Researcher: The surface this antibody Fv covers is a helix and the neighbouring strand and loops of a bacterial GIY-YIG domain-containing protein.

The target sequence is: MKKGRKREWAVYILRCGDGSLYTGIAKDVAARVERHRRGKGAAYTRTHLPVRLVYQEPRRTRSSALIREAQIKRMSRSSKKKMICGRYAGIDKIQN

The starting Fv is: VH: QITLKESGPTLVKPTQTLTLTCTVSGFSLTKYSIHWIRQPPGKALEWLGVIYSDGETDYNAAFMSRLTITKDNSKNQVVLTMNNMDPVDTATYYCARERLVEYGFDYWGQGTLVTVSS VL: DIQMTQSPSSLSASVGDRVTITCKASQDIIEFLAWYQQKPGKAPKLLIYDAKRLQTGVPDRFSGSGYGTDFTFTISSLQPEDIATYFCQQLGKLPRTFGQGTKLEIK

Predicted structure:
Amino acid sequence: MKKGRKREWAVYILRCGDGSLYTGIAKDVAARVERHRRGKGAAYTRTHLPVRLVYQEPRRTRSSALIREAQIKRMSRSSKKKMICGRYAGIDKIQN
Amino acid sequence: QITLKESGPTLVKPTQTLTLTCTVSGFSLTKYSIHWIRQPPGKALEWLGVIYSDGETDYNAAFMSRLTITKDNSKNQVVLTMNNMDPVDTATYYCARERLVEYGFDYWGQGTLVTVSS
Amino acid sequence: DIQMTQSPSSLSASVGDRVTITCKASQDIIEFLAWYQQKPGKAPKLLIYDAKRLQTGVPDRFSGSGYGTDFTFTISSLQPEDIATYFCQQLGKLPRTFGQGTKLEIK
């Protein structure tokens, strides 16, 4: 939408088939997730399918998304899980 | 309103090529993937293949040698082509849309029965 | 390919009964499982996605549970309009594969 869009970017987290968490940025998270799901998104997710979107956060600009991505990548697994806890019940089951 | 509808011949002779068209409405083929699934009479559903939003495809290995899926985004049409039809290919053929983020086929066409006999 | 095995293959129950159908995957599919209802001569209808999430517009007497390889679908109080075949589908891996179905009849 031309006028209704205030935030063109997002930071997102995927849960991978082995329970690992993958962080990325995109303008269109749904389109990016589709590419990941078919093994064309990234080298890491290609070898750790299936993937599931468990978190996304809109950002105004690419720079803001990159900064937030870096912040999330520095978080411990425990902190990431707390941030996304309750949005995806399966995360807790695969912790072990 | 989201709809999908399969169209094409209902009777095909062995060795002939089947062409089915899935016409969609209420959503964009540039955003959603479309899957083809068939159901032989009284049997389980079989997944045939998918065409993604960007036009790439994946096929079930069992059908890969005789199956082609194409689309025209501006016409809202997805086309299934299946070569060398055999009586065992008699089935109801469906097109279905997959959810963008979650996993599941949320809208299906009504299906079309294709009979393969001499 | 991941095989999906449903139990039972057919089932008779009375209106108001609790109905349970199970689905077992030959490999771990985490929660990537859907349940469909198919009435005679009609296309499948999505009821449950991600093992336990109810599709919009689906009555809450339908529910799902499970994780990994063992999944359960439940109708808490059977209604006359629930006569159909029910089947599961795994979406963890290509090719997508389906259970053989459970035909549900009213006594």

How are its variants judged?

Modeller: All structures and binding outcomes here come from computer prediction, with nothing measured in the lab. Each variant is compared with the parent sequence, the best design so far. Numbering is sequential along each chain. Binder residues carry VH or VL, and unprefixed residues belong to the target.

Researcher: Start with VH Y52N + VL R53Q. The tyrosine rests against E34 and R38, and the arginine sits near the similarly charged R52.

Modeller: The variant is predicted to bind worse, with no reliable placement on the target. Losing the ring's contact with the helix may outweigh any relief of repulsion, though the changes are not separated.

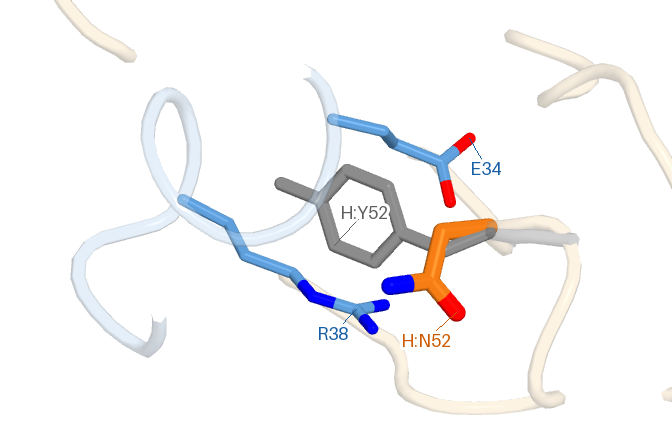
VH Y52N on the parent's pose beside E34 and R38, with the old side chain gray, the new one orange and target residues blue. The close-ups each come from a single predicted structure, whose polar contacts are dashed; the text counts only contacts that most of the models share.

Researcher: What about VH Y103D + VL R53K? This tyrosine lies against R37 and V51, hydrogen bonding to R37 and the V51 backbone, while VL R53 neighbours R52.

Modeller: The predicted effect is negative, and the binding geometry is uncertain. Lysine keeps the positive charge, so I suspect the loss of tyrosine, whose reach and flat surface aspartate cannot supply.

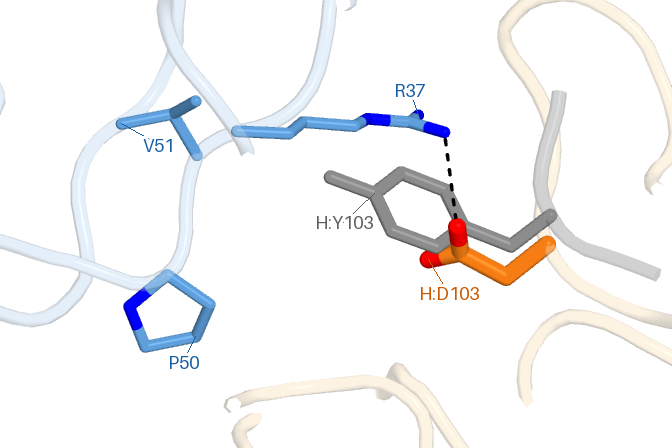
VH Y103D with R37, P50 and V51.

Researcher: VH Y52E + VH E56Y replaces the ring against E34 and R38 and an acid paired with K40. What follows?

Modeller: It is predicted to bind worse, without a dependable pose. Glutamate at VH 52 might repel E34, and tyrosine at VH 56 cannot form a salt bridge.

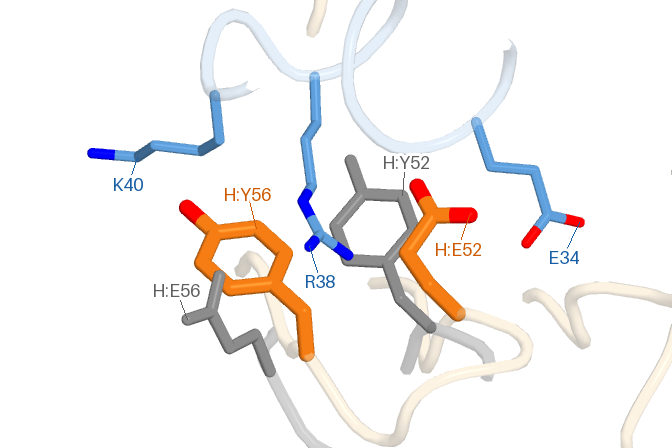
VH Y52E + VH E56Y with E34, R38 and K40.

Researcher: Consider VH Y52K + VH E98R + VL I30L + VL D50S. In order, the old residues contact E34 and R38, pair with R37, touch G17 and pair with R52.

Modeller: The set is predicted to be damaging, and its contacts are unresolved. Removing two acids and adding two bases probably suits this arginine-rich surface poorly, but no single change can be blamed.

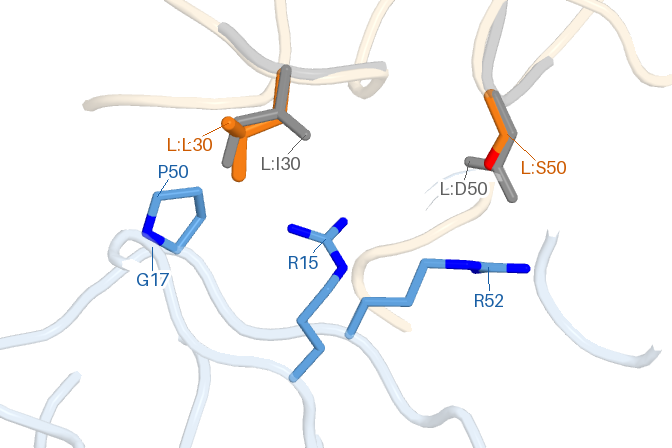
VL I30L + VL D50S on the parent's pose, with R15, G17, P50 and R52.

Researcher: And VH D54A + VH E56D? VH D54 forms salt bridges with R35 and R38, and VH E56 with K40.

Modeller: The predicted effect is negative, with no clear docking. In this parent, removing one acid while shortening the other may loosen CDR-H2's hold on those basic residues.

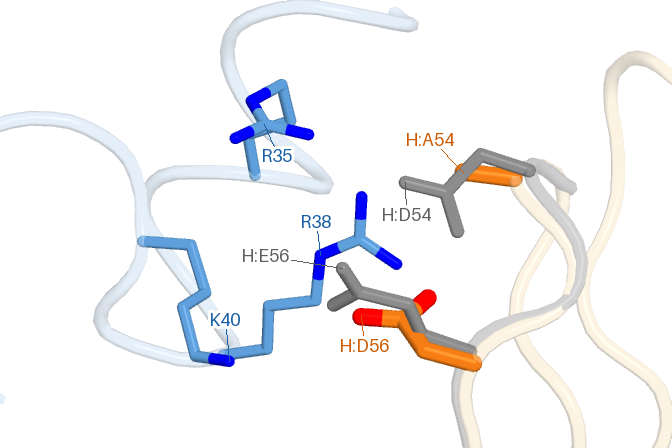
VH D54A + VH E56D on the parent's pose, with R35, R38 and K40.

Researcher: VH Y103N changes only the tyrosine against R37 and V51. How does it fare?

Modeller: It is predicted to bind worse. No trustworthy pose emerges, but this change stands alone. Asparagine can still hydrogen bond, which suggests the ring's size and reach matter.

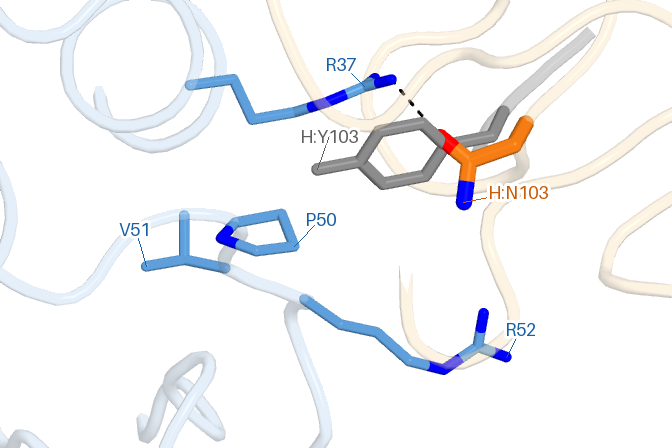
VH Y103N with R37, P50, V51 and R52.

Researcher: What does VH D58Q do? The aspartate, in CDR-H2, only grazes R38.

Modeller: It is predicted to bind better and becomes the parent sequence. Glutamine also just brushes R38, and the pose shifts. The contacts do not explain the gain.

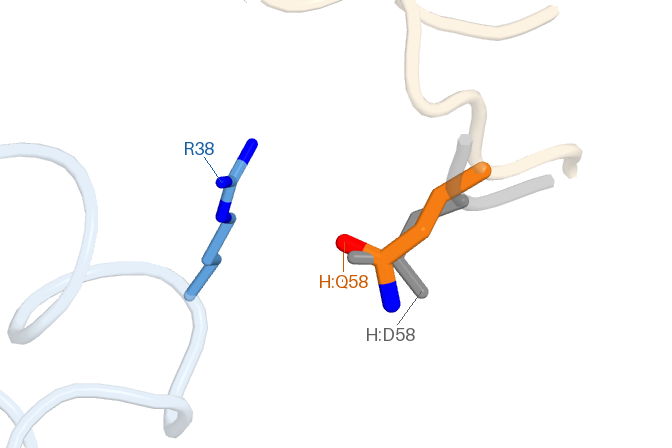
VH D58Q beside R38.

Researcher: Take VL E31M, in CDR-L1. The glutamate pairs with R15 and R52 but also lies near the acidic D92.

Modeller: It is predicted to bind far worse, with no settled placement. The salt bridges, which neutral methionine cannot make, probably outweigh any repulsion from D92.

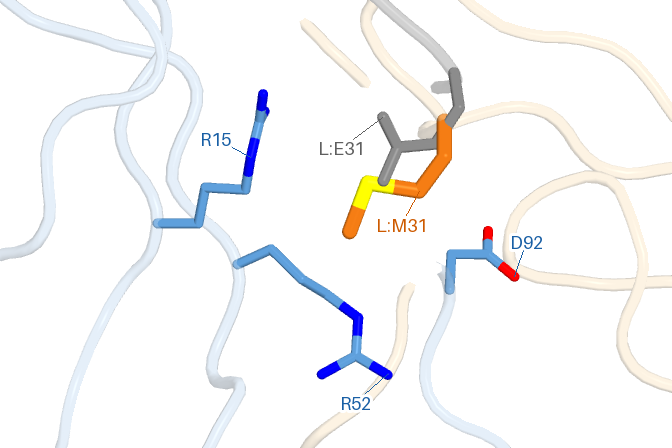
VL E31M with R15, R52 and D92.

Researcher: How about VH S33R + VH L100W? The serine hardly reaches E34, and the leucine rests on A30.

Modeller: The predicted effect is strongly negative, leaving the new contacts unknown. Both replacements are bulkier, so either could crowd the helix.

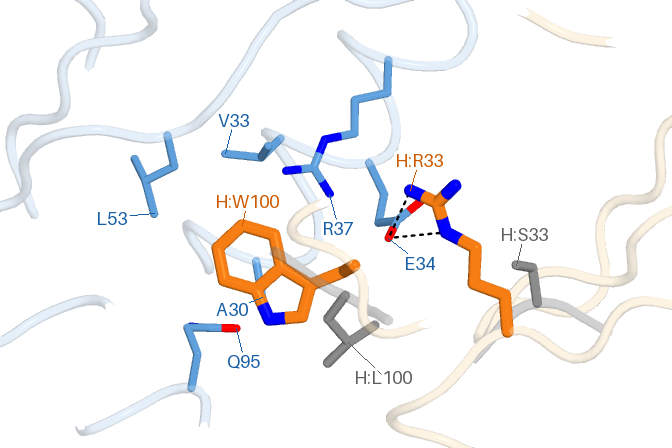
VH S33R + VH L100W with target residues including A30, V33 and E34.

Researcher: Next is VH S33L + VH S53I + VH E56D + VL G92K. VH S33 skims E34, VH S53 hydrogen bonds to it, VH E56 now pairs with R38 and K40, and VL G92 grazes P50.

Modeller: This variant is predicted to bind far better, and all four changes enter the parent sequence. VH L33 lies against E34, VH I53 lightly touches A31, VH D56 keeps both salt bridges, and VL K92 rests on P50. In CDR-H3, VH L100 gains contact with E34 and VH V101 with V33. Closer packing plausibly repays the lost serine hydroxyl, but the credit belongs to the set.

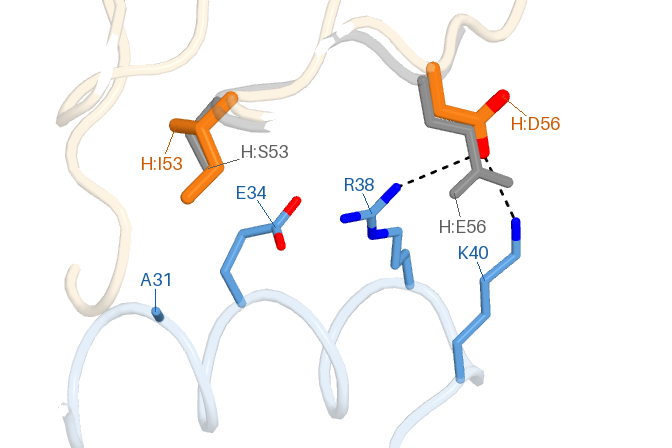
VH S53I + VH E56D with A31, E34, R38 and K40.

Researcher: What about VH D54L + VH Q58D? The aspartate pairs with R38, while the glutamine has no consistent contact.

Modeller: The pair is predicted to be advantageous and is carried forward, returning VH 58 to its starting residue. VH L54 sits against A31, with a backbone hydrogen bond to E34, and VH D58 pairs with R38. VH K31 and VH Y32 gain hydrogen bonds to Q95. In exchange, VH L33 loosens from E34, VH D56 loses K40 and VH V101 leaves A30.

One reading is that VH 58 takes over the charge pairing, freeing VH 54 to cover a nonpolar spot. The preference at VH 58 may therefore depend on its neighbours.

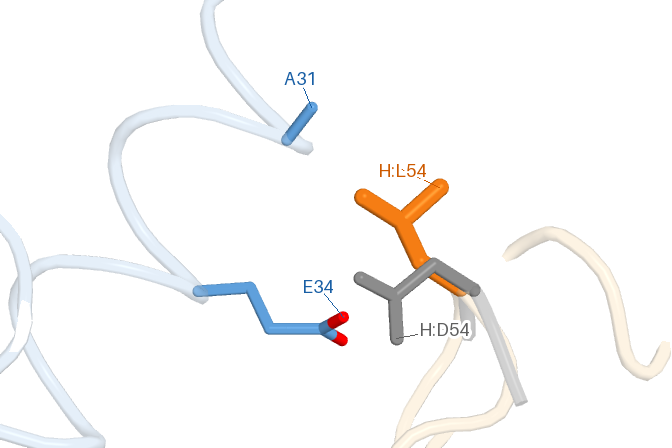
VH D54L beside A31 and E34, with the old binder laid onto the new pose.

Researcher: Consider VH L100H + VL R96D. The leucine contacts A30, V33 and E34, with backbone hydrogen bonds to R37 and Q95. The arginine sits close to the positive R37.

Modeller: It is predicted to bind far worse, and no reliable complex results. An acid near R37 looks reasonable by charge, so polar histidine on a largely nonpolar patch is my suspect, though either change could be responsible.

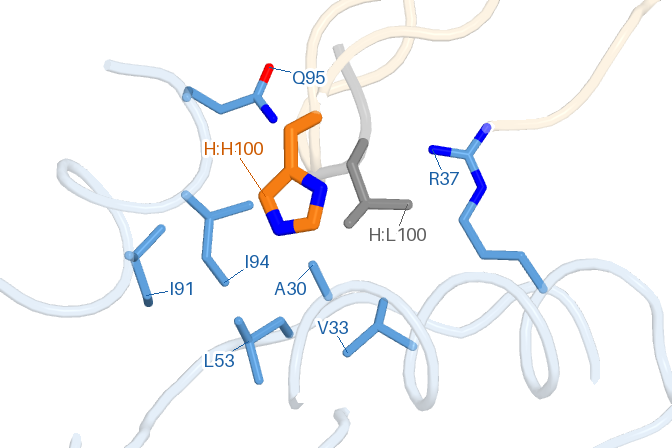
VH L100H on the parent's pose, near residues including A30, V33, R37 and Q95.

Researcher: And VH L33D? This CDR-H1 leucine now makes only glancing contact with E34 and R37.

Modeller: The change is predicted to be severely damaging, with the pose uncertain. Such light contacts hardly explain that. Aspartate may repel E34, or be costly to shield from water.

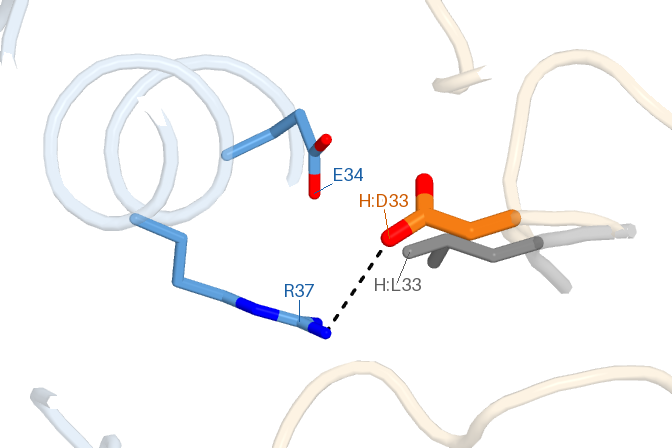
VH L33D with E34 and R37.

Researcher: VH L100D + VH V101G alters the leucine on A30, V33 and E34, and the valine against L53, I91, I94 and Q95. What happens?

Modeller: The predicted effect is strongly negative, and the Fv has no clear position. Adding a charge and deleting a side chain probably strips CDR-H3 of much of its hydrophobic contact. Glycine may also make the loop floppier.

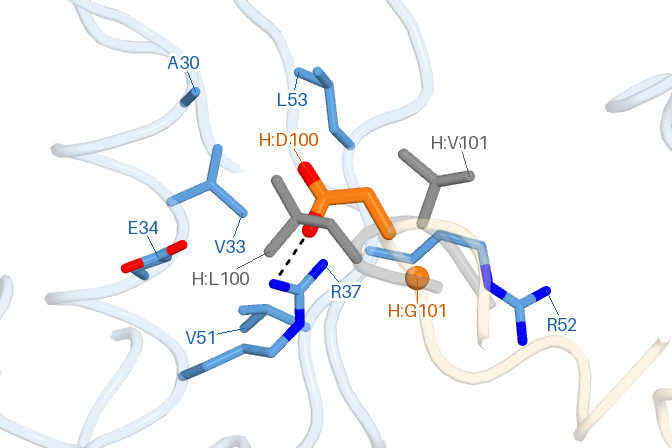
VH L100D + VH V101G with residues including A30, V33, E34 and L53.

Researcher: What of VH L100K + VH Y103E? The leucine covers that same helical patch. The tyrosine now lies against R37, P50, V51 and R52, still hydrogen bonding to the V51 backbone.

Modeller: It is predicted to bind far worse, with no contacts I can trust. Glutamate might seem suited to the nearby arginines, but charge probably cannot substitute for close packing at these positions.

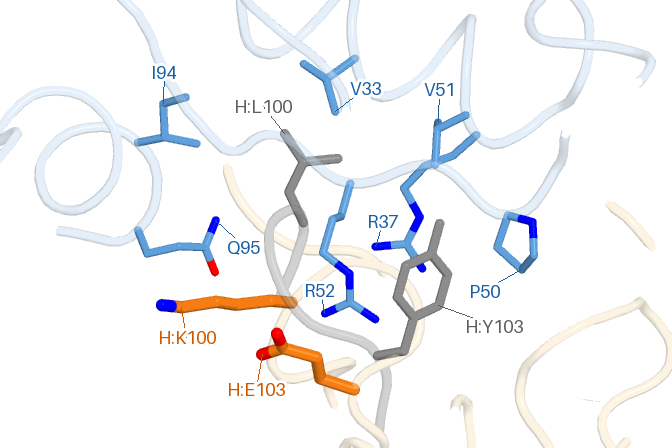
VH L100K + VH Y103E on the parent's pose, near residues including V33, R37, V51 and R52.

Researcher: Take VH L54N + VH V101F + VH Y103L + VL F32Y. The leucine touches A31, the valine meets L53, I91, I94 and Q95, the tyrosine spans R37 and P50 to R52, and the phenylalanine rests on P50 and R52.

Modeller: The combination is predicted to be highly damaging, and its geometry is unresolved. Phenylalanine may be too large at VH 101, while leucine at VH 103 lacks both ring and hydroxyl. Shape likely matters alongside hydrophobicity, although the four effects cannot be separated.

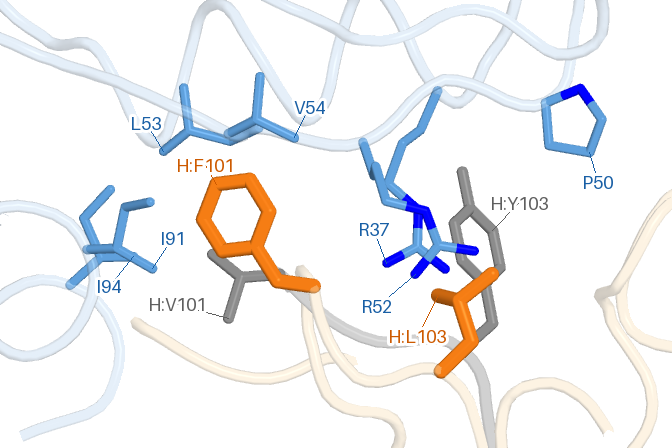
VH V101F + VH Y103L on the parent's pose, near residues including R37, P50, L53 and I94.

Researcher: Which design ranks highest overall?

Modeller: The one carrying VH S33L + VH S53I + VH D54L + VH E56D + VL G92K. It is predicted to bind far better than the start, with a confidently modelled interface.

Its sequence is: VH: QITLKESGPTLVKPTQTLTLTCTVSGFSLTKYLIHWIRQPPGKALEWLGVIYILGDTDYNAAFMSRLTITKDNSKNQVVLTMNNMDPVDTATYYCARERLVEYGFDYWGQGTLVTVSS VL: DIQMTQSPSSLSASVGDRVTITCKASQDIIEFLAWYQQKPGKAPKLLIYDAKRLQTGVPDRFSGSGYGTDFTFTISSLQPEDIATYFCQQLKKLPRTFGQGTKLEIK

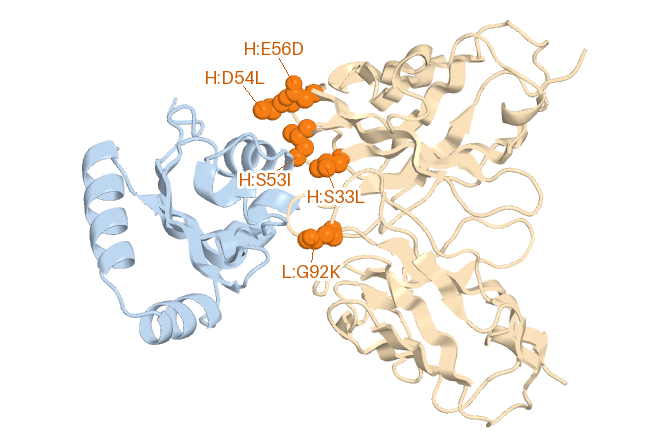
The whole final complex, with the target pale blue, the binder pale orange and side chains that differ from the start as orange spheres.

Researcher: What does this target want from a binder?

Modeller: The predictions favor a closely fitted CDR-H3, supported by acids facing the target's arginines. That means leucine at VH 100 against A30 and V33, compact valine at VH 101 against L53, I91 and I94, and tyrosine at VH 103 across R37 and V51. VH E98 pairs with R37, VH D56 and VH D58 with R38, and VL E31, VL D50 and VH E102 with R52.

Around these, they favor aromatic rings at VH 52 and VL 32, aliphatic side chains at VH 33, 53 and 54, and lysine at VL 92 against P50. Single changes support VH Y103, VH L33 and VL E31, while the other preferences rest on grouped changes or modelled contacts.

They argue against an acid at VH 33, removing the acid at VL 31, trading the tyrosines at VH 52 and 103 for smaller or charged residues, and putting charged or bulkier side chains on the nonpolar tip of CDR-H3.